The target is a DUF2251 domain-containing protein from Dyadobacter.

Target sequence: MKLDITHNYKIGHDTFIHSFSPTQNFGVAFEDDMTTGVFYAINKSEQPEVLDGLHIYNVADIIEKTLPTELQIGWSDDGWSAFLIINKHYHAIFDFGLRAGYCRNGIPENTGEWTLVNERQLTEEVMAKYLAPDEQRS

Starting nanobody, numbered sequentially along the chain: QVQLAESGGGLVQPGGSLRLSCSASGGFDSIKMQGWYRQAPGKQRELVASIVKTIPSNTNYADSVKGRFTISRDNVEKRVYLEMNNLKPEDTAVYYCNAWSSRTFYWGQGTQVTVSS

Here is the predicted structure of the unmutated complex.
Amino acid sequence: MKLDITHNYKIGHDTFIHSFSPTQNFGVAFEDDMTTGVFYAINKSEQPEVLDGLHIYNVADIIEKTLPTELQIGWSDDGWSAFLIINKHYHAIFDFGLRAGYCRNGIPENTGEWTLVNERQLTEEVMAKYLAPDEQRS
Amino acid sequence: QVQLAESGGGLVQPGGSLRLSCSASGGFDSIKMQGWYRQAPGKQRELVASIVKTIPSNTNYADSVKGRFTISRDNVEKRVYLEMNNLKPEDTAVYYCNAWSSRTFYWGQGTQVTVSS
């Protein structure tokens, strides 16, 4: 995994951050709109569009908002998966090869437009798939 | 609804400079990310540069324009600019600005840039 973005922000403050795959025509964006934190998958091709969105947090549910929050966005070495990391913990993954999106709370449910994989929850089992030694079937 | 308008295109000699401008009617403060794309004759549209509202250092550039082009955002004039220096014939294209607002990408109509001796 290669980190592209490391940025400190405060939860509940207007924040937008984007990152493009180093090798593929995909991107991601993170937005805190002062109410909700959301992680988006983006098609970066000649006609860019939003492919999927994952709910990360409600600002109202967050207890500590006064200290800086570290946000990181990383990509797999092949550029097909993106990782959202908040305060050193994985919060979301987009897998553009499988057309899957996972986040800790598993919402929203898959609408079936771009995303093919119905499982939305970033469980330890799912996370282990992305942290395992180099996958031989890729 | 965001409506974008580009200006500043034209004919320039190789090595010359141009500044493109993108304005938004009725929505500049709602825009979270803006970019410049270009489309040369017979080619697919490609990203040239992008910038985000809240973190101006969060920029992206096509490899072919790094060091020559600079994207910037002016919150007072409510415009996004593309400063193009050391222009080359291969920079000839229609240049489009776009913007992300409310999970949607919006596009301008484009401005022609022609680099020819």

All structures and binding effects here are computed rather than measured, and they could be mistaken.

## Variant 1: CDR3, position 105

What does Phe105→Glu do to complex formation with the target?

Prediction: Complex formation is strongly disfavoured.

The binder's Phe105 rests against the target's Ile42, Pro48 and Glu49. With glutamate, the complex cannot be modelled reliably, so there are no new contacts to read. A carboxylate is probably a poor replacement for a ring on this greasy patch, particularly beside another acid. The starting nanobody remains the working design.

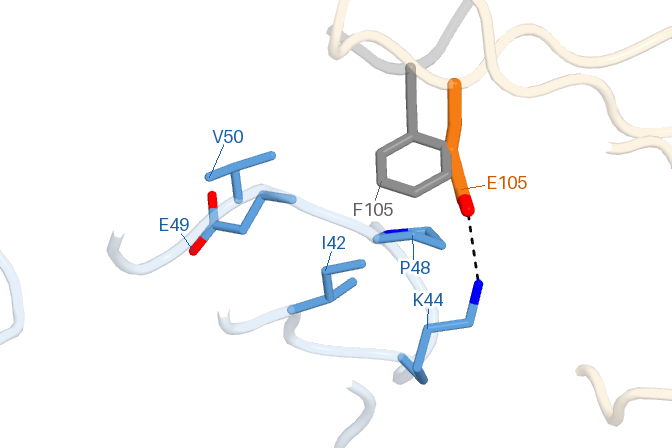
Phe105→Glu near the target's Ile42, Pro48 and Glu49, with the old side chain gray, the new one orange and target residues blue. These views use one predicted model apiece and draw its polar contacts as dashes; only those that persist from model to model count as bonds in the text.

## Variant 2: CDR1, position 32

A quick check on Lys32→Arg: gain, loss, or wash?

Prediction: A large gain.

The binder's Lys32 forms salt bridges with the target's Asp14 and Glu31 and leans on its Phe16. Arginine keeps all of this and also packs against Glu31, while the binder's Leu47 picks up the target's Lys44. The broad, flat guanidinium group may fit the acidic pair better than lysine's compact amine. Arg32 joins the working design.

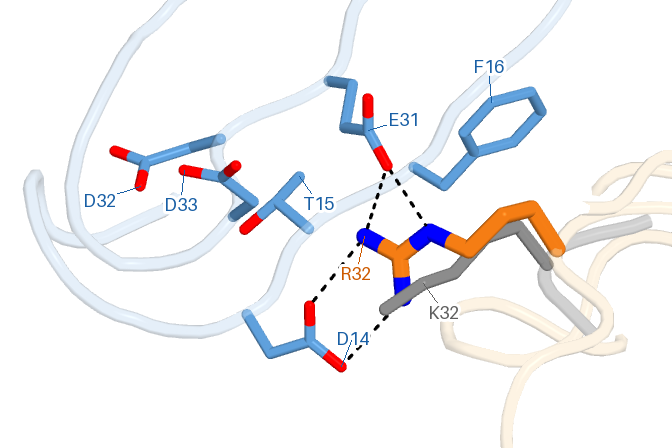
Lys32→Arg beside the target's Asp14, Phe16 and Glu31.

## Variant 3: CDR2, positions 50 and 52

Does Ser50→Thr with Val52→Thr raise, lower, or preserve binding?

Prediction: It lowers binding.

Like serine, Thr50 hydrogen-bonds to the target's His18, and it adds packing on His18 and Phe20. Thr52 touches the target's Phe16 and His18, as valine does. Some neighbours gain contacts, but the binder's Ile55 loses the target's His7 and Ile17, and its Thr54 loses Asp14. The loop may be settling less comfortably, though we cannot say which mutation is responsible. Neither is kept.

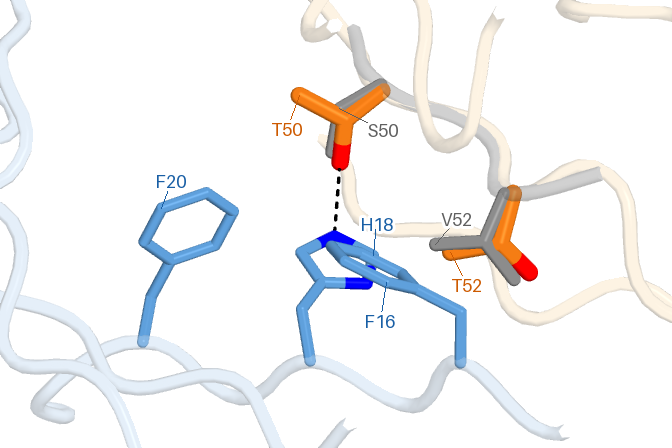
Ser50→Thr and Val52→Thr facing the target's Phe16, His18 and Phe20.

## Variant 4: CDR2, position 56

Does the Pro56→Asp variant retain, exceed, or fall short of the working design's binding?

Prediction: It exceeds it.

Neither proline nor aspartate makes lasting contact with the target, so the contacts do not explain the gain. Proline restricts the backbone, and removing it might let the adjacent Thr54 and Ile55 of the binder sit more easily. Asp56 is carried forward.

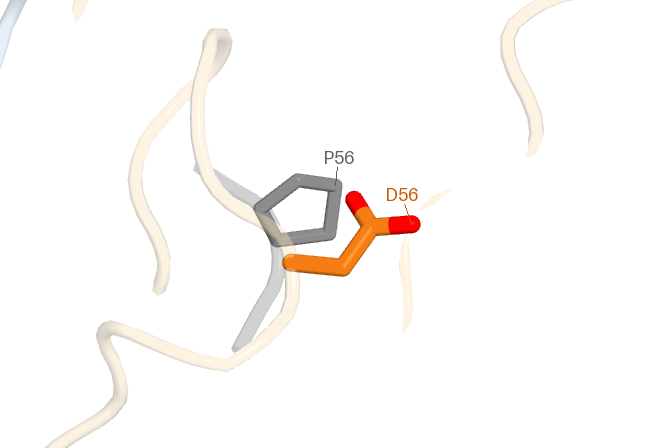
Pro56→Asp, with no target residue close enough to be drawn.

## Variant 5: CDR2, position 57

Is Ser57→Gly an improvement on the working design?

Prediction: No, binding is on par.

This position stays clear of the target with either residue. Glycine removes a hydroxyl and loosens the backbone, and apparently neither change matters much here. Ser57 stays.

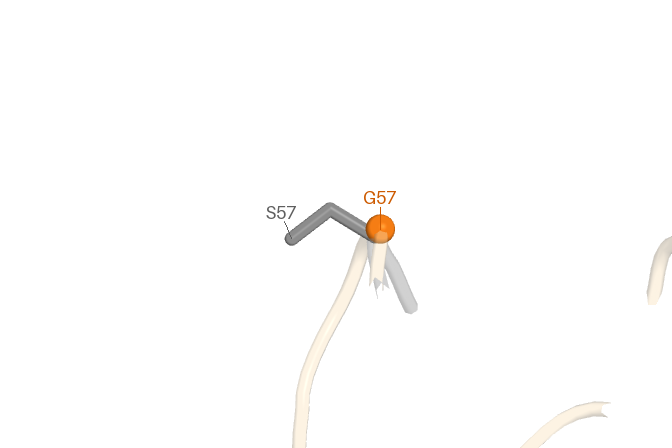
Ser57→Gly, with no target residue near enough to show.

## Variant 6: CDR3, position 100

How does Trp100→Met affect complex formation?

Prediction: Complex formation is essentially unaffected.

The binder's Trp100 spreads across the target's Phe16, Ala29, Tyr40, Ile42 and Val50. Methionine reaches only Phe16 and Val50, and the binder's Phe105 also slips off Ile42. So much lost contact might suggest a penalty, yet none emerges. Perhaps a flexible hydrophobic chain covers the part of the patch that matters most. The working design keeps tryptophan.

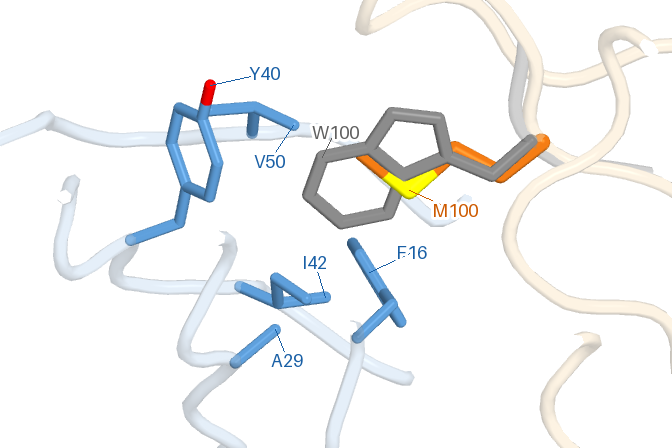
Trp100→Met among the target's Phe16, Ala29, Tyr40, Ile42 and Val50.

## Variant 7: CDR2, positions 52 and 55

Val52→Ile together with Ile55→Leu: gain, loss, or wash?

Prediction: A large loss.

In the working design, Val52 lies against the target's Phe16, Ile17 and His18, and Ile55 against its His7 and Ile17. The variant yields no trustworthy binding arrangement. Both swaps look conservative, but one adds a carbon close to a target strand and the other moves a branch point. Either could spoil a tight fit, and both are dropped.

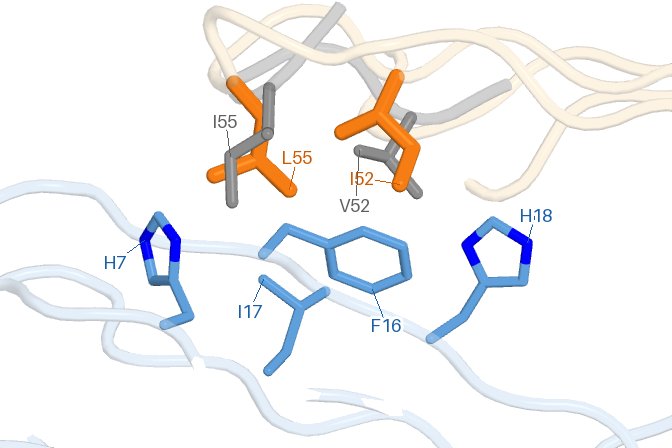
Val52→Ile and Ile55→Leu near the target's His7, Phe16, Ile17 and His18.

## Variant 8: CDR3, position 105

Does Phe105→Ile raise, lower, or preserve binding?

Prediction: It lowers binding sharply.

Isoleucine keeps contact with the target's Glu49 but misses Ile42 and Pro48. Farther off, the binder's Arg45 loses the target's Glu46, Asn60 loses Phe20, and Asn58 gives up a hydrogen bond to His18. Hydrophobicity alone seems insufficient at 105, where the reach and flat face of the phenyl ring probably matter. Phe105 stays.

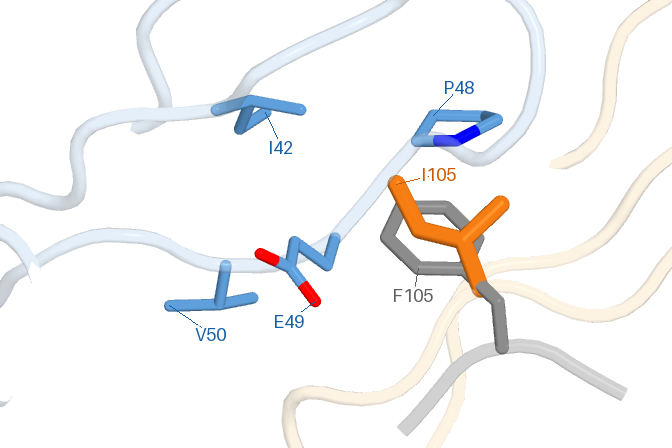
Phe105→Ile beside the target's Ile42, Pro48 and Glu49.

## Variant 9: CDR1 and CDR2, positions 34 and 52

With Gln34→Asn and Val52→Gly, does binding match, exceed, or fall short of the working design's?

Prediction: It exceeds it.

Position 34 has no steady contact with the target before or after. Gly52 gives up valine's packing and only grazes the target's His18, but the binder's Ser50 and Asn58 now both pack on that histidine. Removing bulk may let the loop close around it. The mutations arrive together, so neither can claim the credit alone, and both enter the working design.

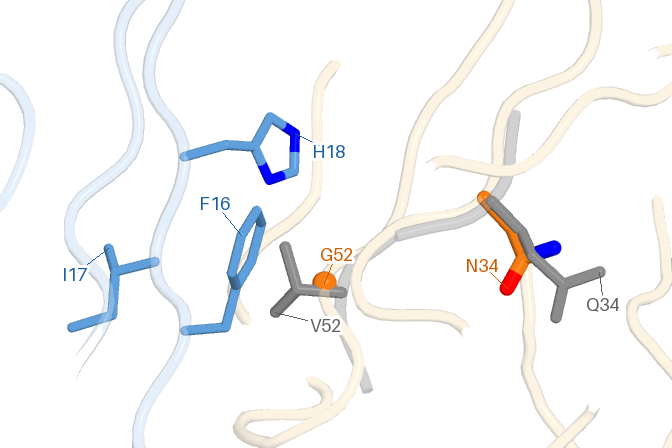
Val52→Gly and Gln34→Asn, shown with the target's Phe16, Ile17 and His18.

## Variant 10: CDR2 and CDR3, positions 50 and 105

Is Ser50→Gly with Phe105→Tyr an improvement?

Prediction: No, it is a step backward for binding.

Gly50 loses serine's hydrogen bond and packing with the target's His18, although the binder's Asn60 gains a hydrogen bond there. Tyr105 hydrogen-bonds to the backbone of the target's Asn43 and Lys44 and, through its own backbone, to Glu49. It packs on Lys44, Ser45 and Glu49, but leaves Ile42 and Pro48. The new polar contacts apparently fail to repay what is lost at one or both sites. Neither mutation is kept.

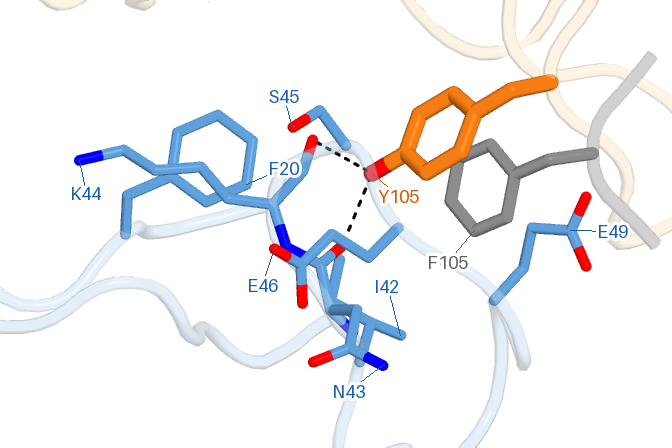
Phe105→Tyr near the target's Ile42, Asn43, Lys44, Ser45 and Glu49.

## Variant 11: CDR1 and CDR3, positions 32 and 103

What do Arg32→Ser and Arg103→Phe together do to complex formation?

Prediction: They leave it about the same.

Ser32 still touches the target's Phe16 but forfeits the salt bridges to Asp14 and Glu31. Phe103 packs on the target's Tyr40 without arginine's hydrogen bond. Meanwhile the binder's Lys53 gains Phe16, and its Thr54 trades Asp14 for Ile17. Given arginine's earlier advantage over lysine, this is surprising. The new packing may offset a loss at 32, but the pair cannot be disentangled. Both arginines stay.

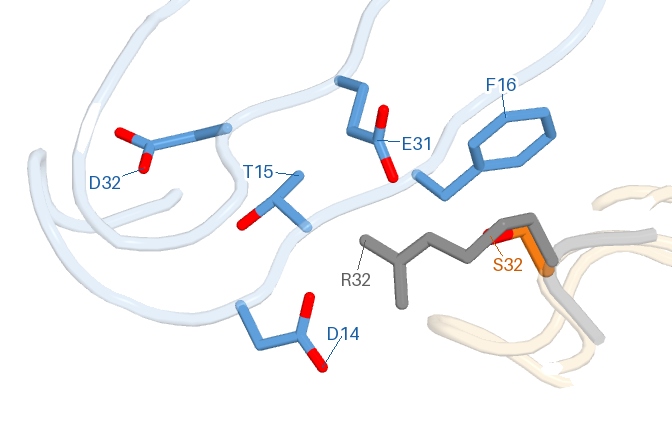
Arg32→Ser beside the target's Asp14, Phe16 and Glu31.

## Variant 12: CDR2 and CDR3, positions 58 and 105

Asn58→Glu along with Phe105→Glu: gain, loss, or wash?

Prediction: A large loss.

The binder's Asn58 packs on the target's Ile17 and His18 and hydrogen-bonds to the histidine's backbone and side chain, while Phe105 covers the patch around Pro48. With the glutamates, no dependable complex emerges. Phe105→Glu was already very damaging alone, so we learn little about position 58. The working design is unchanged.

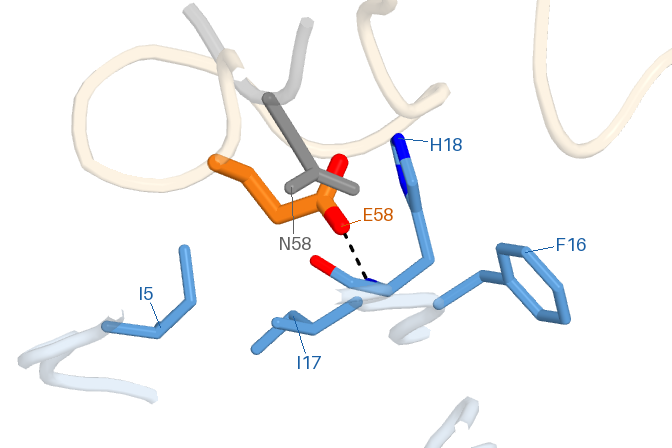
Asn58→Glu near the target's Ile5, Phe16, Ile17 and His18.

## Variant 13: CDR2, position 52

Does Gly52→Leu raise, lower, or preserve binding?

Prediction: It lowers binding severely.

Glycine just brushes the target's His18, and with leucine the model finds no convincing way to seat the nanobody. This mutation comes alone, so the penalty belongs to position 52. Crowding against the target's Phe16 and His18 is a likely cause, consistent with valine being tolerated and the isoleucine-containing variant faring badly. Gly52 stays.

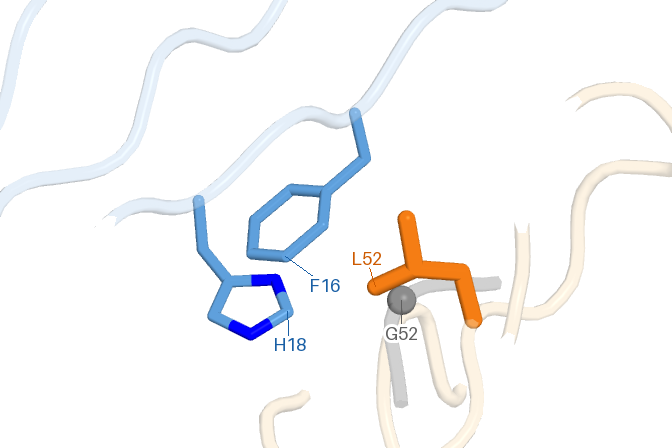
Gly52→Leu facing the target's Phe16 and His18.

## Variant 14: CDR2, position 51

Does the Ile51→Leu variant retain, exceed, or fall short of the working design's binding?

Prediction: It retains it.

Either side chain makes only glancing contact with the target's His18. The binder's Thr54 shifts from the target's Asp14 to Ile17, and Arg32 loses its packing on Glu31. An equally sized hydrophobic residue seems acceptable at this marginal position, but it offers no advantage, so Ile51 stays.

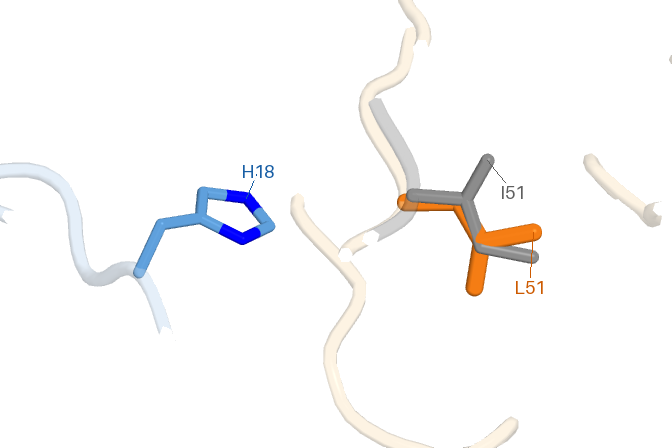
Ile51→Leu near the target's His18.

## Variant 15: CDR2, position 50

Is Ser50→Ile an improvement on the working design?

Prediction: No, binding takes a step backward.

Isoleucine packs on the target's His18 and Phe20 but cannot supply serine's hydrogen bond to His18. The binder's Leu47 loses Phe20, and its Arg45 and Arg32 lose packing on the target's Glu46 and Glu31, respectively. Since the variant with threonine kept the hydrogen bond and still fell short, small size may matter as well as the hydroxyl. Ser50 stays.

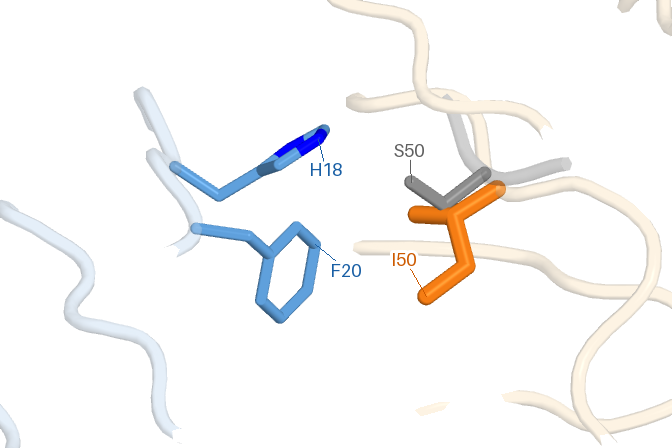
Ser50→Ile beside the target's His18 and Phe20.

## What this target wants

The best design overall carries Lys32→Arg, Gln34→Asn, Val52→Gly and Pro56→Asp. It is predicted to bind far better than the starting nanobody, with a confidently modelled interface.

Final sequence: QVQLAESGGGLVQPGGSLRLSCSASGGFDSIRMNGWYRQAPGKQRELVASIGKTIDSNTNYADSVKGRFTISRDNVEKRVYLEMNNLKPEDTAVYYCNAWSSRTFYWGQGTQVTVSS

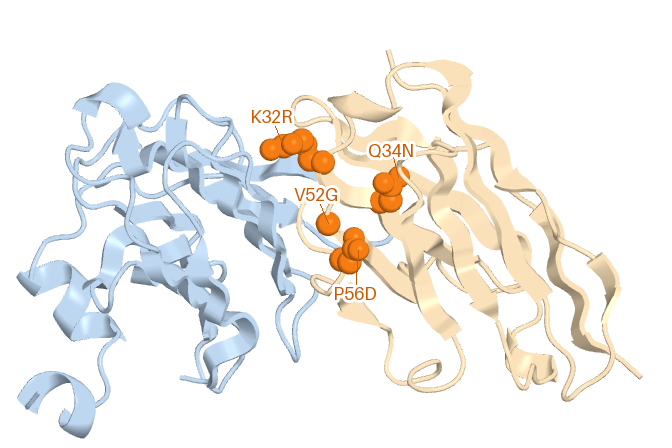
The whole final complex, with the target pale blue, the binder pale orange and side chains that differ from the start as orange spheres.

The predictions favour a close, uncrowded fit of CDR2 along the target's strand from Thr15 to His18. That means a small hydrogen-bonding serine at binder position 50 and little bulk at 52, where the best design has glycine. The binder's Thr54, Ile55 and Asn58 complete this surface, though none is tested alone. Just off the interface, aspartate is preferred to proline at 56.

In CDR3, the predictions favour phenylalanine at 105 over the target's Ile42 and Pro48. Position 100 accepts either tryptophan or methionine against the target's Phe16 and Val50. In CDR1, arginine at 32 suits the target's Asp14 and Glu31 better than lysine, although its salt bridges appear dispensable when position 103 also changes.

The changes to avoid, by these predictions, are glutamate or isoleucine at 105, leucine at 52 and isoleucine at 50. The modelled interface seems to reward fit at these positions more than added contact.